Client: The target is a glutathione S-transferase from Pentapetalae, with this sequence: MANELYDAQRKVWATKGEEQEAGKKDFIEILKTLESELGDKPYFSGDDFGYVDIALIGFYTWFPAYEKFANFSIESEVPKLIAWVKKCLQRESVAKSLPDPEKVTEFVSELRKKFVPE

The starting minibinder is: SFEEFKAIEAFQIGKISLVRAKKNGEDPEKVFEKAKKALERSYKYGDRELAENQIELLEEQLELIKKQ

The predicted pose of the binder on its target:
């Protein structure tokens, strides 16, 4: 699951055209599968925040970059997963460990230039 | 910077590796120490305060693994 998500997200930001569209489709389907696994639970670990939630939360910081480069809304596709993200971010230990998504987006924009020449 | 990107990557890999270690019955403390070293390498090139906070979250993750 996490390895598949990592591979799909790379196509979203580091490619263009048909490869990017295929990666975006795969990425959305993986996120929908994660949302289904979350189900009605407050956290992936169950009623309480657990070590699986810690492993999964980090991809959130890249979401604005993905939305920018592939022109879609992640919240529109997986609203329950986004609600879970917001809940996890209320924990100080989580929030202070994650970079500012705007800085990540700027950083990914510079990296993208190396893989998708204009 | 490139070093900030590598620190973010090291943090993500560390979190995933700890879950894998728990699932496979491997020693999660050894995996934690490897991830901690990778994050400490970013101290001289990147945001040390962020890296220290990331190590703290990995410590929380390790403690949660030990409880279960």
């Amino acid at each position: 699951m996490a390895n598949e998500l990592y591979d799909a997200q790379r196509k979203v930001w580091a490619t263009k055209g048909e490869e990017q569209e295929a990666g975006k489709k795969d990425f959305i389907e993986i996120l929908k599968t994660l949302e289904s696994e979350l189900g009605d639970k407050p956290y992936f670990s169950g009623d309480d925040f657990g070590y699986v939630d810690i492993a999964l939360i980090g991809f959130y910081t890249w979401f604005p970059a993905y939305e920018k480069f592939a022109n879609f809304s992640i919240e529109s596709e997986v609203p329950k997963l986004i609600a879970w993200v917001k809940k996890c971010l209320q924990r100080e230990s989580v929030a202070k460990s994650l970079p500012d998504p705007e800085k990540v987006t700027e950083f990914v924009s510079e990296l993208r230039k190396k893989f998708v020449p204009e | 910077s490139f070093e900030e990107f590598k620190a973010i990557e090291a943090f993500q890999i560390g979190k995933i590796s700890l879950v894998r270690a728990k699932k496979n019955g491997e020693d999660p403390e050894k995996v934690f120490e490897k991830a901690k070293k990778a994050l400490e390498r970013s101290y001289k090139y990147g945001d040390r305060e962020l890296a220290e906070n990331q190590i703290e979250l990995l410590e929380e993750q390790l403690e949660l693994i030990k409880k279960q």

Consultant: Every structure and outcome discussed here is a model's prediction, and none comes from an experiment.

Client: The first variant puts K15A into the binder. Is it true that this impairs predicted recognition of the target?

Consultant: Not true; predicted recognition improves. In the binder's first helix, K15 lies against target I54 and A55 and hydrogen-bonds to the I54 backbone. Alanine loses the bond but keeps both neighbours, so a small, uncharged side chain probably suits this nonpolar patch better. This variant becomes the parent, the running best on which further replacements are made.

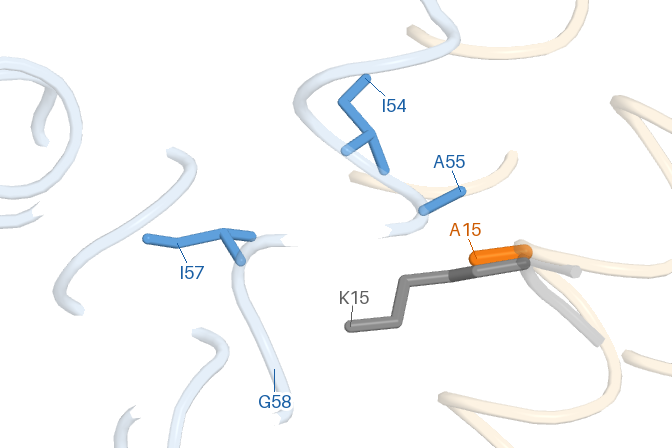
K15A beside target I54, A55, I57 and G58, with the old side chain gray, the new one orange and target residues blue. Dashes in these pictures mark polar contacts in a single prediction; the description keeps to bonds found in a majority of the models.

Client: Does A15Y turn that parent into a better or a worse binder in the model?

Consultant: A worse one, as modelled. Tyrosine touches the same target I54 and A55, while binder F11 gains target G58 and L98, and binder L50 loses L98. The large ring may be crowding the interface into a different fit. A15 stays.

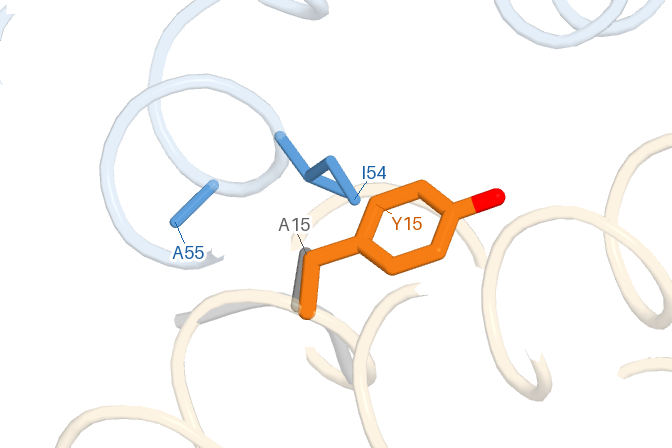
A15Y beside target I54 and A55.

Client: Does S1Y strengthen predicted binding?

Consultant: No, predicted binding gets weaker. The serine at the binder's N-terminus only grazes target F107, whereas tyrosine rests against F107 and E110. The added contact brings no benefit and does not explain the decline.

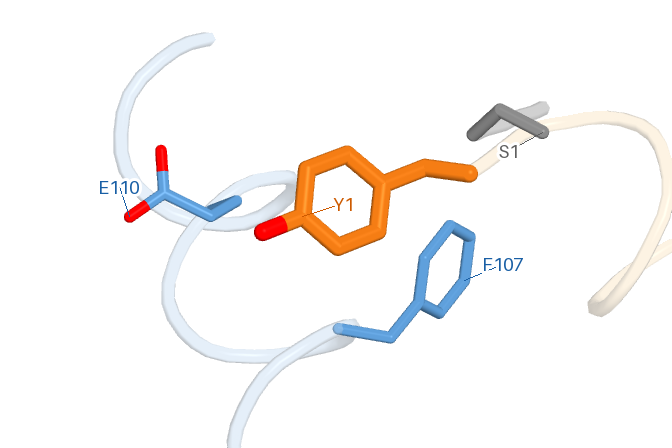
S1Y with target F107 and E110.

Client: F5L would impair recognition in the model. True?

Consultant: Not true; modelled recognition stays steady. F5, in the first helix, sits against target W62 and L111, and leucine hardly reaches either. Close contact from this ring appears dispensable, at least with another hydrophobic side chain in its place. The parent keeps F5.

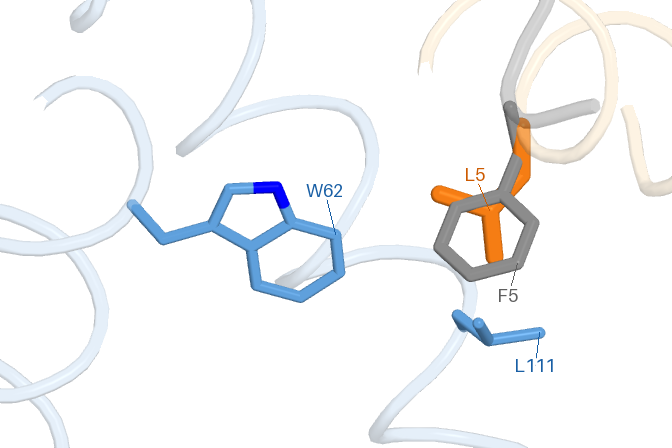
F5L with target W62 and L111.

Client: Is the binder expected to be better or worse with S1F?

Consultant: It is expected to be worse. Phenylalanine lies against target E106, F107 and E110, where serine just brushes F107. Both aromatic replacements fare badly here, perhaps because a ring shields acidic target side chains from water. S1 remains.

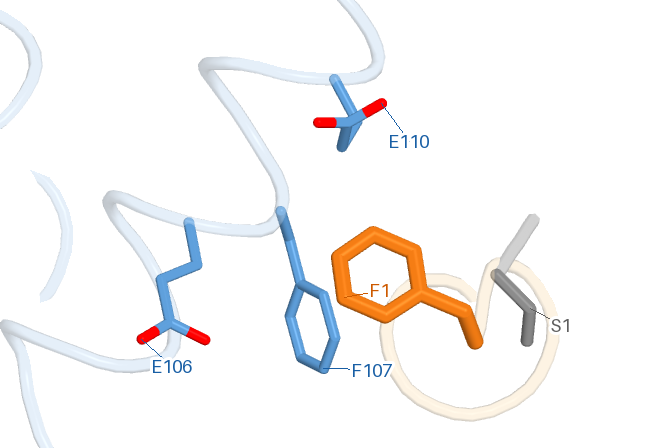
S1F near target E106, F107 and E110.

Client: Does L64Y strengthen the computed binding?

Consultant: No, computed binding stays about the same. L64, in the binder's third helix, contacts target G50 and Y51. Tyrosine keeps those, adds target F49 and I54, and hydrogen-bonds to target R91. There seems to be room for a ring, but a longer contact list does not make a better design, and L64 is kept.

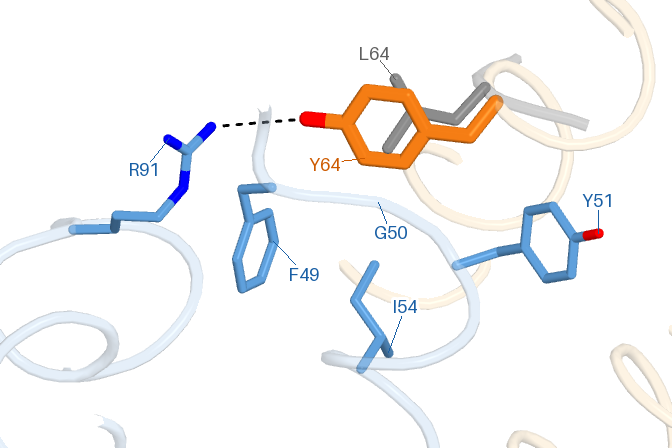
L64Y among target F49, G50, Y51, I54 and R91.

Client: Suppose I say that F2D impairs predicted recognition. Is that true?

Consultant: It is not; recognition is predicted to hold steady. Neither phenylalanine nor aspartate makes a lasting target contact at the start of the first helix, which probably explains why so drastic a change in chemistry matters so little. The parent is unchanged.

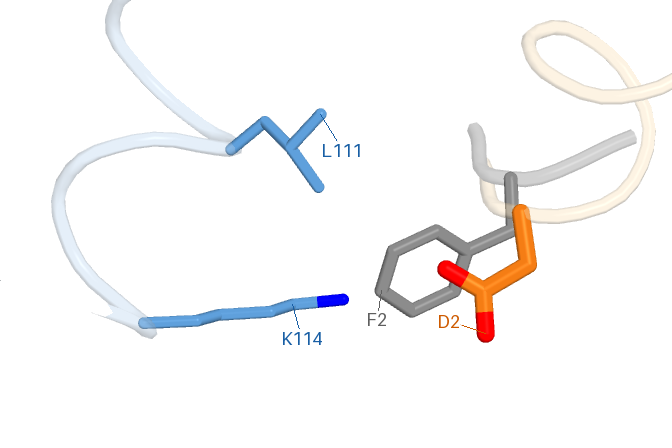
F2D with target L111 and K114.

Client: How do you assess N53Q together with L57T: a better or a worse predicted binder?

Consultant: A worse predicted binder. Both sit in the third helix. Glutamine still touches target K96 and keeps a backbone hydrogen bond to target S97, but loses asparagine's bond to the K96 backbone. L57 nestles among target I54, S93, V94 and S97; threonine rests only against S97, though it hydrogen-bonds to that residue and the S93 backbone. The salt bridge from binder E56 to target K96 also goes. The new polar bonds may not repay the lost hydrophobic contact, but neither replacement can be blamed alone.

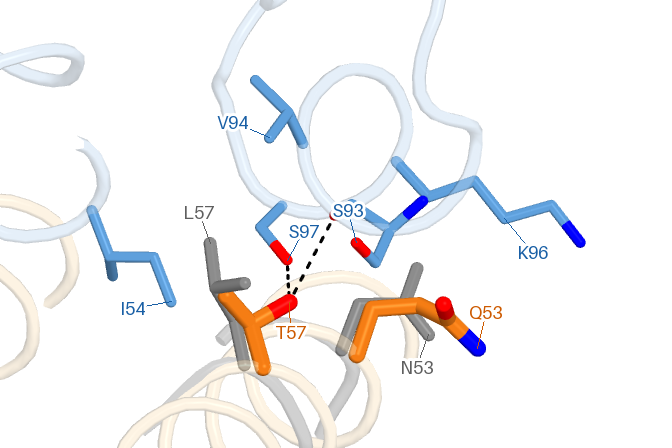
N53Q and L57T with target I54, S93, V94, K96 and S97.

Client: Does L57Y alone strengthen binding in the model?

Consultant: No, modelled binding gets far weaker. With tyrosine, the binder cannot be placed reliably on the target, so there are no new contacts to interpret. A plausible inference is that the space leucine fills among target I54, S93, V94 and S97 is too tight for the ring. L57 stays.

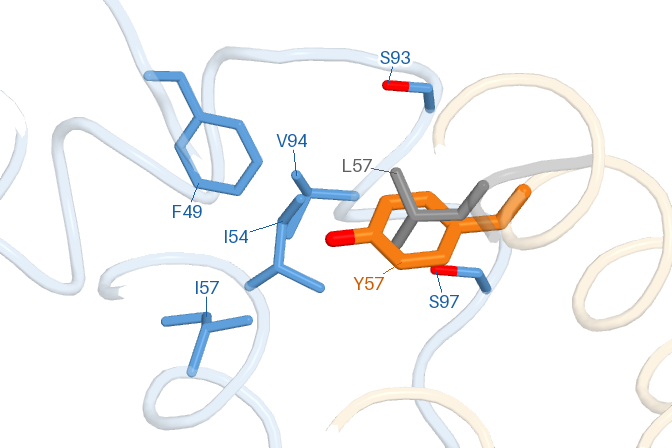
L57Y with target F49, I54, I57, S93, V94 and S97.

Client: Q61F would impair predicted recognition. True?

Consultant: True, and the predicted loss is large. Q61, in the third helix, lies against target Y51 and I54 and hydrogen-bonds to the Y51 backbone. Phenylalanine keeps both neighbours but cannot form that bond, possibly leaving a covered backbone group without a partner. Binder L57 also loses target V94 and binder L64 loses target G50, although binder I16 gains target A2.

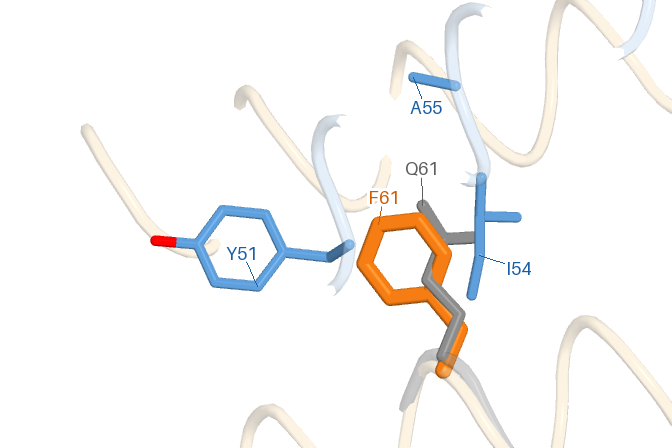
Q61F beside target Y51, I54 and A55.

Client: Do I16P and Q61M together make a better or a worse binder, as computed?

Consultant: A worse one, as computed. Methionine contacts target Y51, I54 and A55 but lacks glutamine's backbone bond. Proline settles against target F59, which I16 only skims, yet it tends to distort a helix. Binder F11 gains target G58 and binder Q12 bonds to target W62, while binder A15 and L57 lose target A55 and V94 respectively. Either replacement could be responsible, and neither is kept.

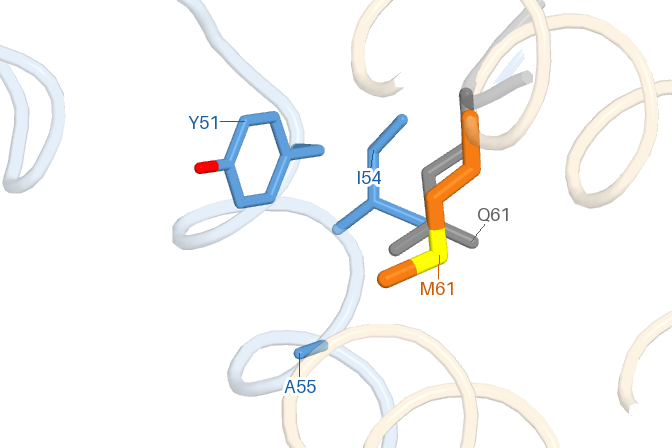
Q61M beside target Y51, I54 and A55.

Client: Is Q61V predicted to strengthen binding?

Consultant: No, predicted binding gets much weaker. Valine still touches target Y51 and I54, again without the backbone bond. Binder L57 loses target S93 and V94, and binder E60 loses its salt bridge to target R91. New bonds from binder Q12 to target G58 and W62 do not compensate. Aromatic, flexible and branched side chains at binder position 61 all lack the same hydrogen bond, which suggests that it matters.

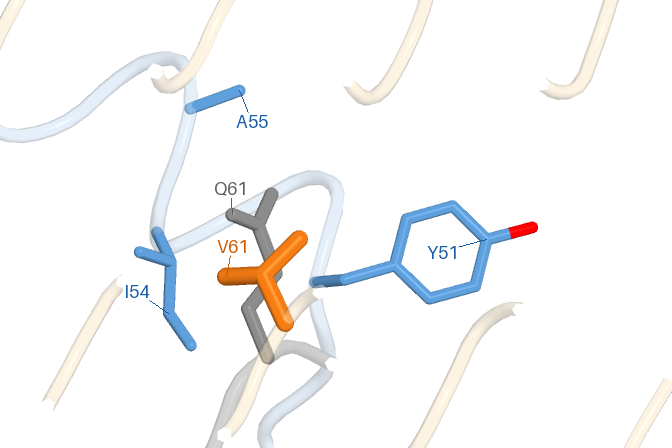
Q61V beside target Y51, I54 and A55.

Client: Is it true that E56S impairs modelled recognition?

Consultant: Not true; modelled recognition stays steady. E56, in the third helix, forms a salt bridge with target K96, while serine has no stable target contact. The bridge seems to contribute little, as is common for charge pairs exposed to water. The parent still carries only K15A.

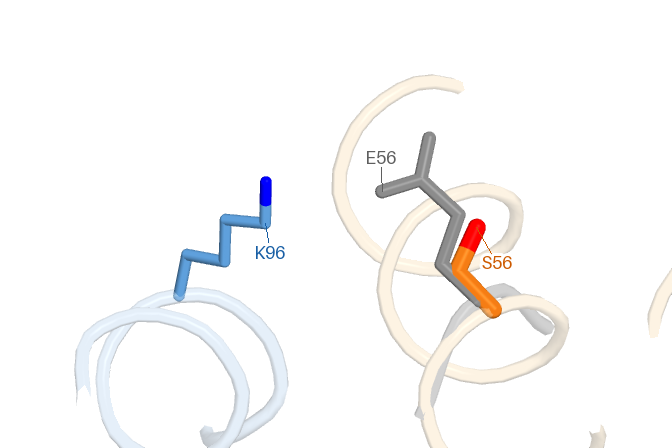
E56S with target K96.

Client: Would you expect a better or a worse binder from F11R?

Consultant: The prediction is a worse binder. F11, in the first helix, lightly brushes target I54 and L98, and arginine makes only glancing contact with those and target G58 and S97. Binder A15 loses target I54 and binder N53 loses its backbone bond to S97, though binder E9 gains a bond to target Y6. A charge may be unwelcome beside this largely nonpolar surface.

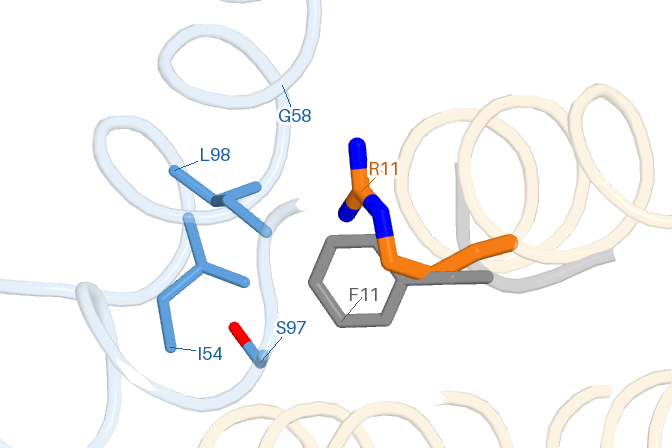
F11R near target I54, G58, S97 and L98.

Client: Does L50R strengthen predicted binding?

Consultant: Yes, it strengthens predicted binding. In the third helix, L50 lies along target S97, L98 and P99, and arginine keeps S97 and P99. The first helix gains contacts: binder E9 and Q12 hydrogen-bond to target Y6 and W62 respectively, and binder I16 meets target A2. Meanwhile binder L57 loses target V94, and binder E60 loses its links to target R91 and S93. Arginine forms no salt bridge with the target, so the benefit may come from a shift in how the binder sits, though the contacts do not settle it. The parent now carries K15A and L50R.

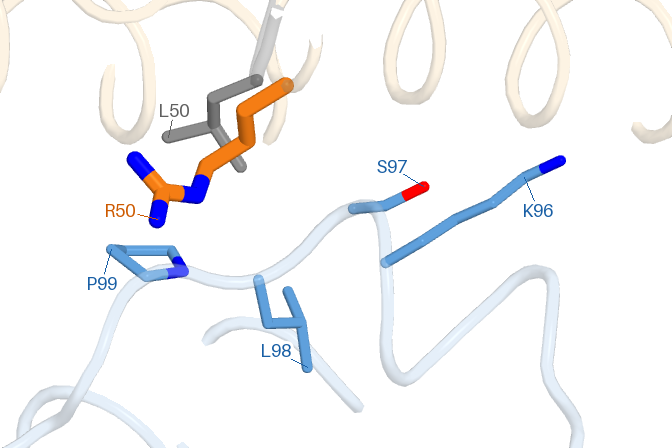
L50R alongside target K96, S97, L98 and P99.

Client: F11H with L64Y would impair recognition in the model. True?

Consultant: True, modelled recognition is impaired. Histidine loses even F11's light touch on target I54 and L98. Tyrosine again adds target F49 and I54, now without the bond to R91. Binder Q12 trades its bond to target W62 for contact with F59, while binder L57 and E60 regain target V94 and R91. Since L64Y alone is neutral on the earlier parent, suspicion falls on F11H, but no variant isolates it.

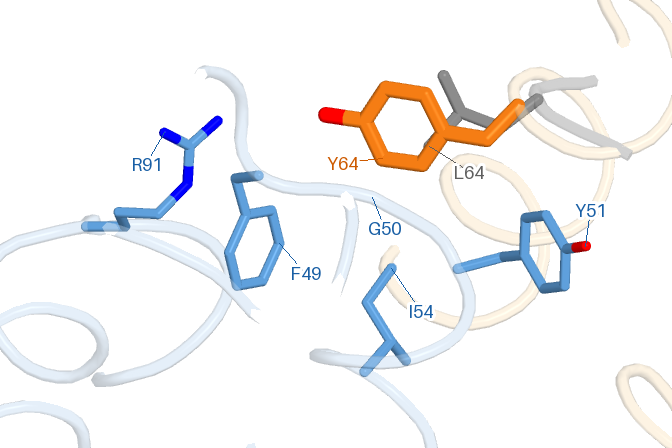
L64Y with target F49, G50, Y51, I54 and R91.

Client: Does R20P give a better or a worse predicted binder?

Consultant: A worse predicted binder. R20, in the first helix, hydrogen-bonds to target N3, which proline scarcely reaches. Binder Q12 leaves target W62 for the backbones of target A55 and F59, and binder K22 and L57 lose target Y51 and S93 respectively. Proline lacks the backbone NH that a helix relies on, so distortion could explain these scattered changes. R20 stays.

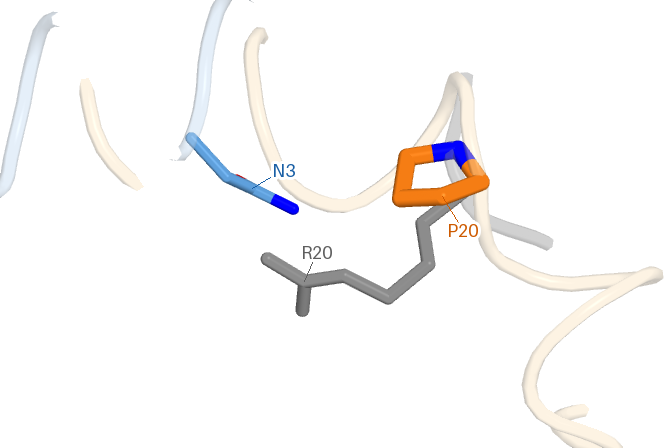
R20P with target N3.

Client: Do F5Y and R20E together strengthen computed binding?

Consultant: No, computed binding stays about the same. Tyrosine keeps the contacts F5 has in this parent, with target W62, F107 and L111. Glutamate loses the bond to target N3 and only grazes it. Unless the replacements offset each other, that bond is dispensable, which points to helix disruption as the trouble with R20P. The parent is unchanged.

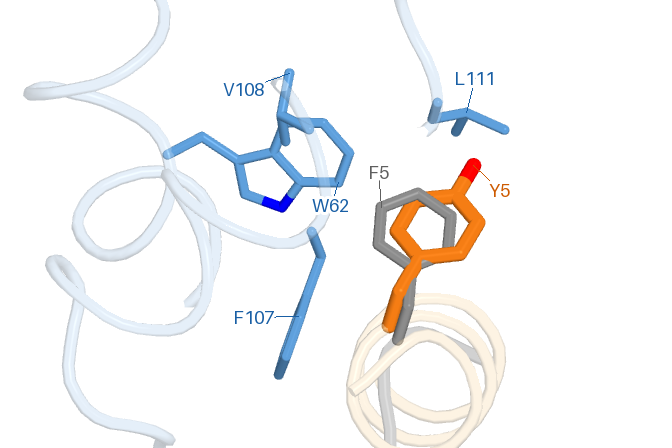
F5Y among target W62, F107, V108 and L111.

Client: I8L with E56R would impair predicted recognition. Is that so?

Consultant: Not so; predicted recognition improves. In the first helix, I8 touches target P99, and leucine reaches both P99 and V104. Arginine gives up E56's salt bridge with target K96 and finds no lasting partner. The bonds from binder E9 to target Y6 and from binder N53 to the target K96 backbone also disappear. Leucine's shape may fit this hydrophobic patch better, but the credit belongs to the pair, and both are carried forward.

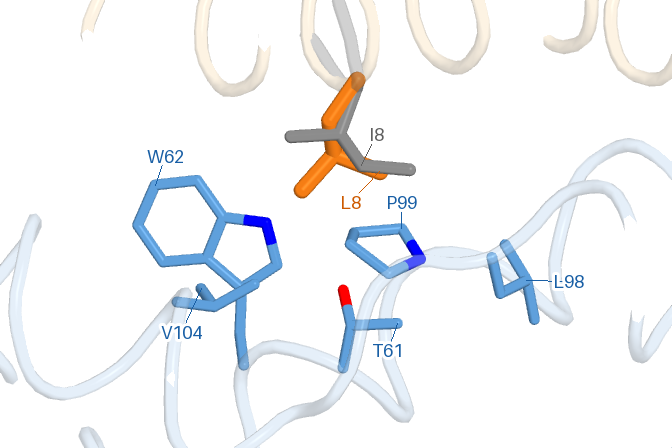
I8L among target T61, W62, L98, P99 and V104.

Client: Which design is best overall?

Consultant: The one combining I8L, K15A, L50R and E56R. It is predicted to be far better than the start, and its interface is modelled with confidence. Its sequence is: SFEEFKALEAFQIGAISLVRAKKNGEDPEKVFEKAKKALERSYKYGDRERAENQIRLLEEQLELIKKQ

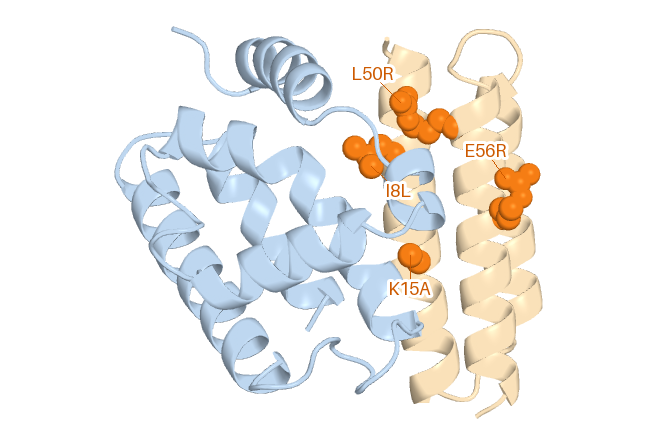
The whole final complex, with the target pale blue, the binder pale orange and the side chains that differ from the start as orange spheres.

Client: What does this target want from a binder?

Consultant: The predictions favor two helices presenting well-sized hydrophobic side chains, with a few hydrogen bonds to the target backbone. On the first helix, they favor a small alanine at 15 against target I54 and A55, and phenylalanine at 11 near target L98. Leucine at 8, facing target P99 and V104, is favored in combination with R56. Binder position 5 tolerates leucine or an aromatic ring beside target W62 and L111.

On the third helix, they favor arginine at 50 along target S97 to P99, leucine at 57 against target I54 and S93, and glutamine at 61 bonded to the target Y51 backbone. Replacements at 57 and 61 bring the largest predicted losses. Binder N53 and Q54 bond to target S97, binder Q12 bonds to target W62, and binder V19, K22, L64 and I65 surround target Y51, though most of these are never varied.

The predictions argue against aromatic rings at binder positions 1, 15 and 57, nonpolar side chains at 61, arginine at 11 and proline within the first helix. They show no need for a salt bridge to target K96, and they favor a good fit over simply adding contacts.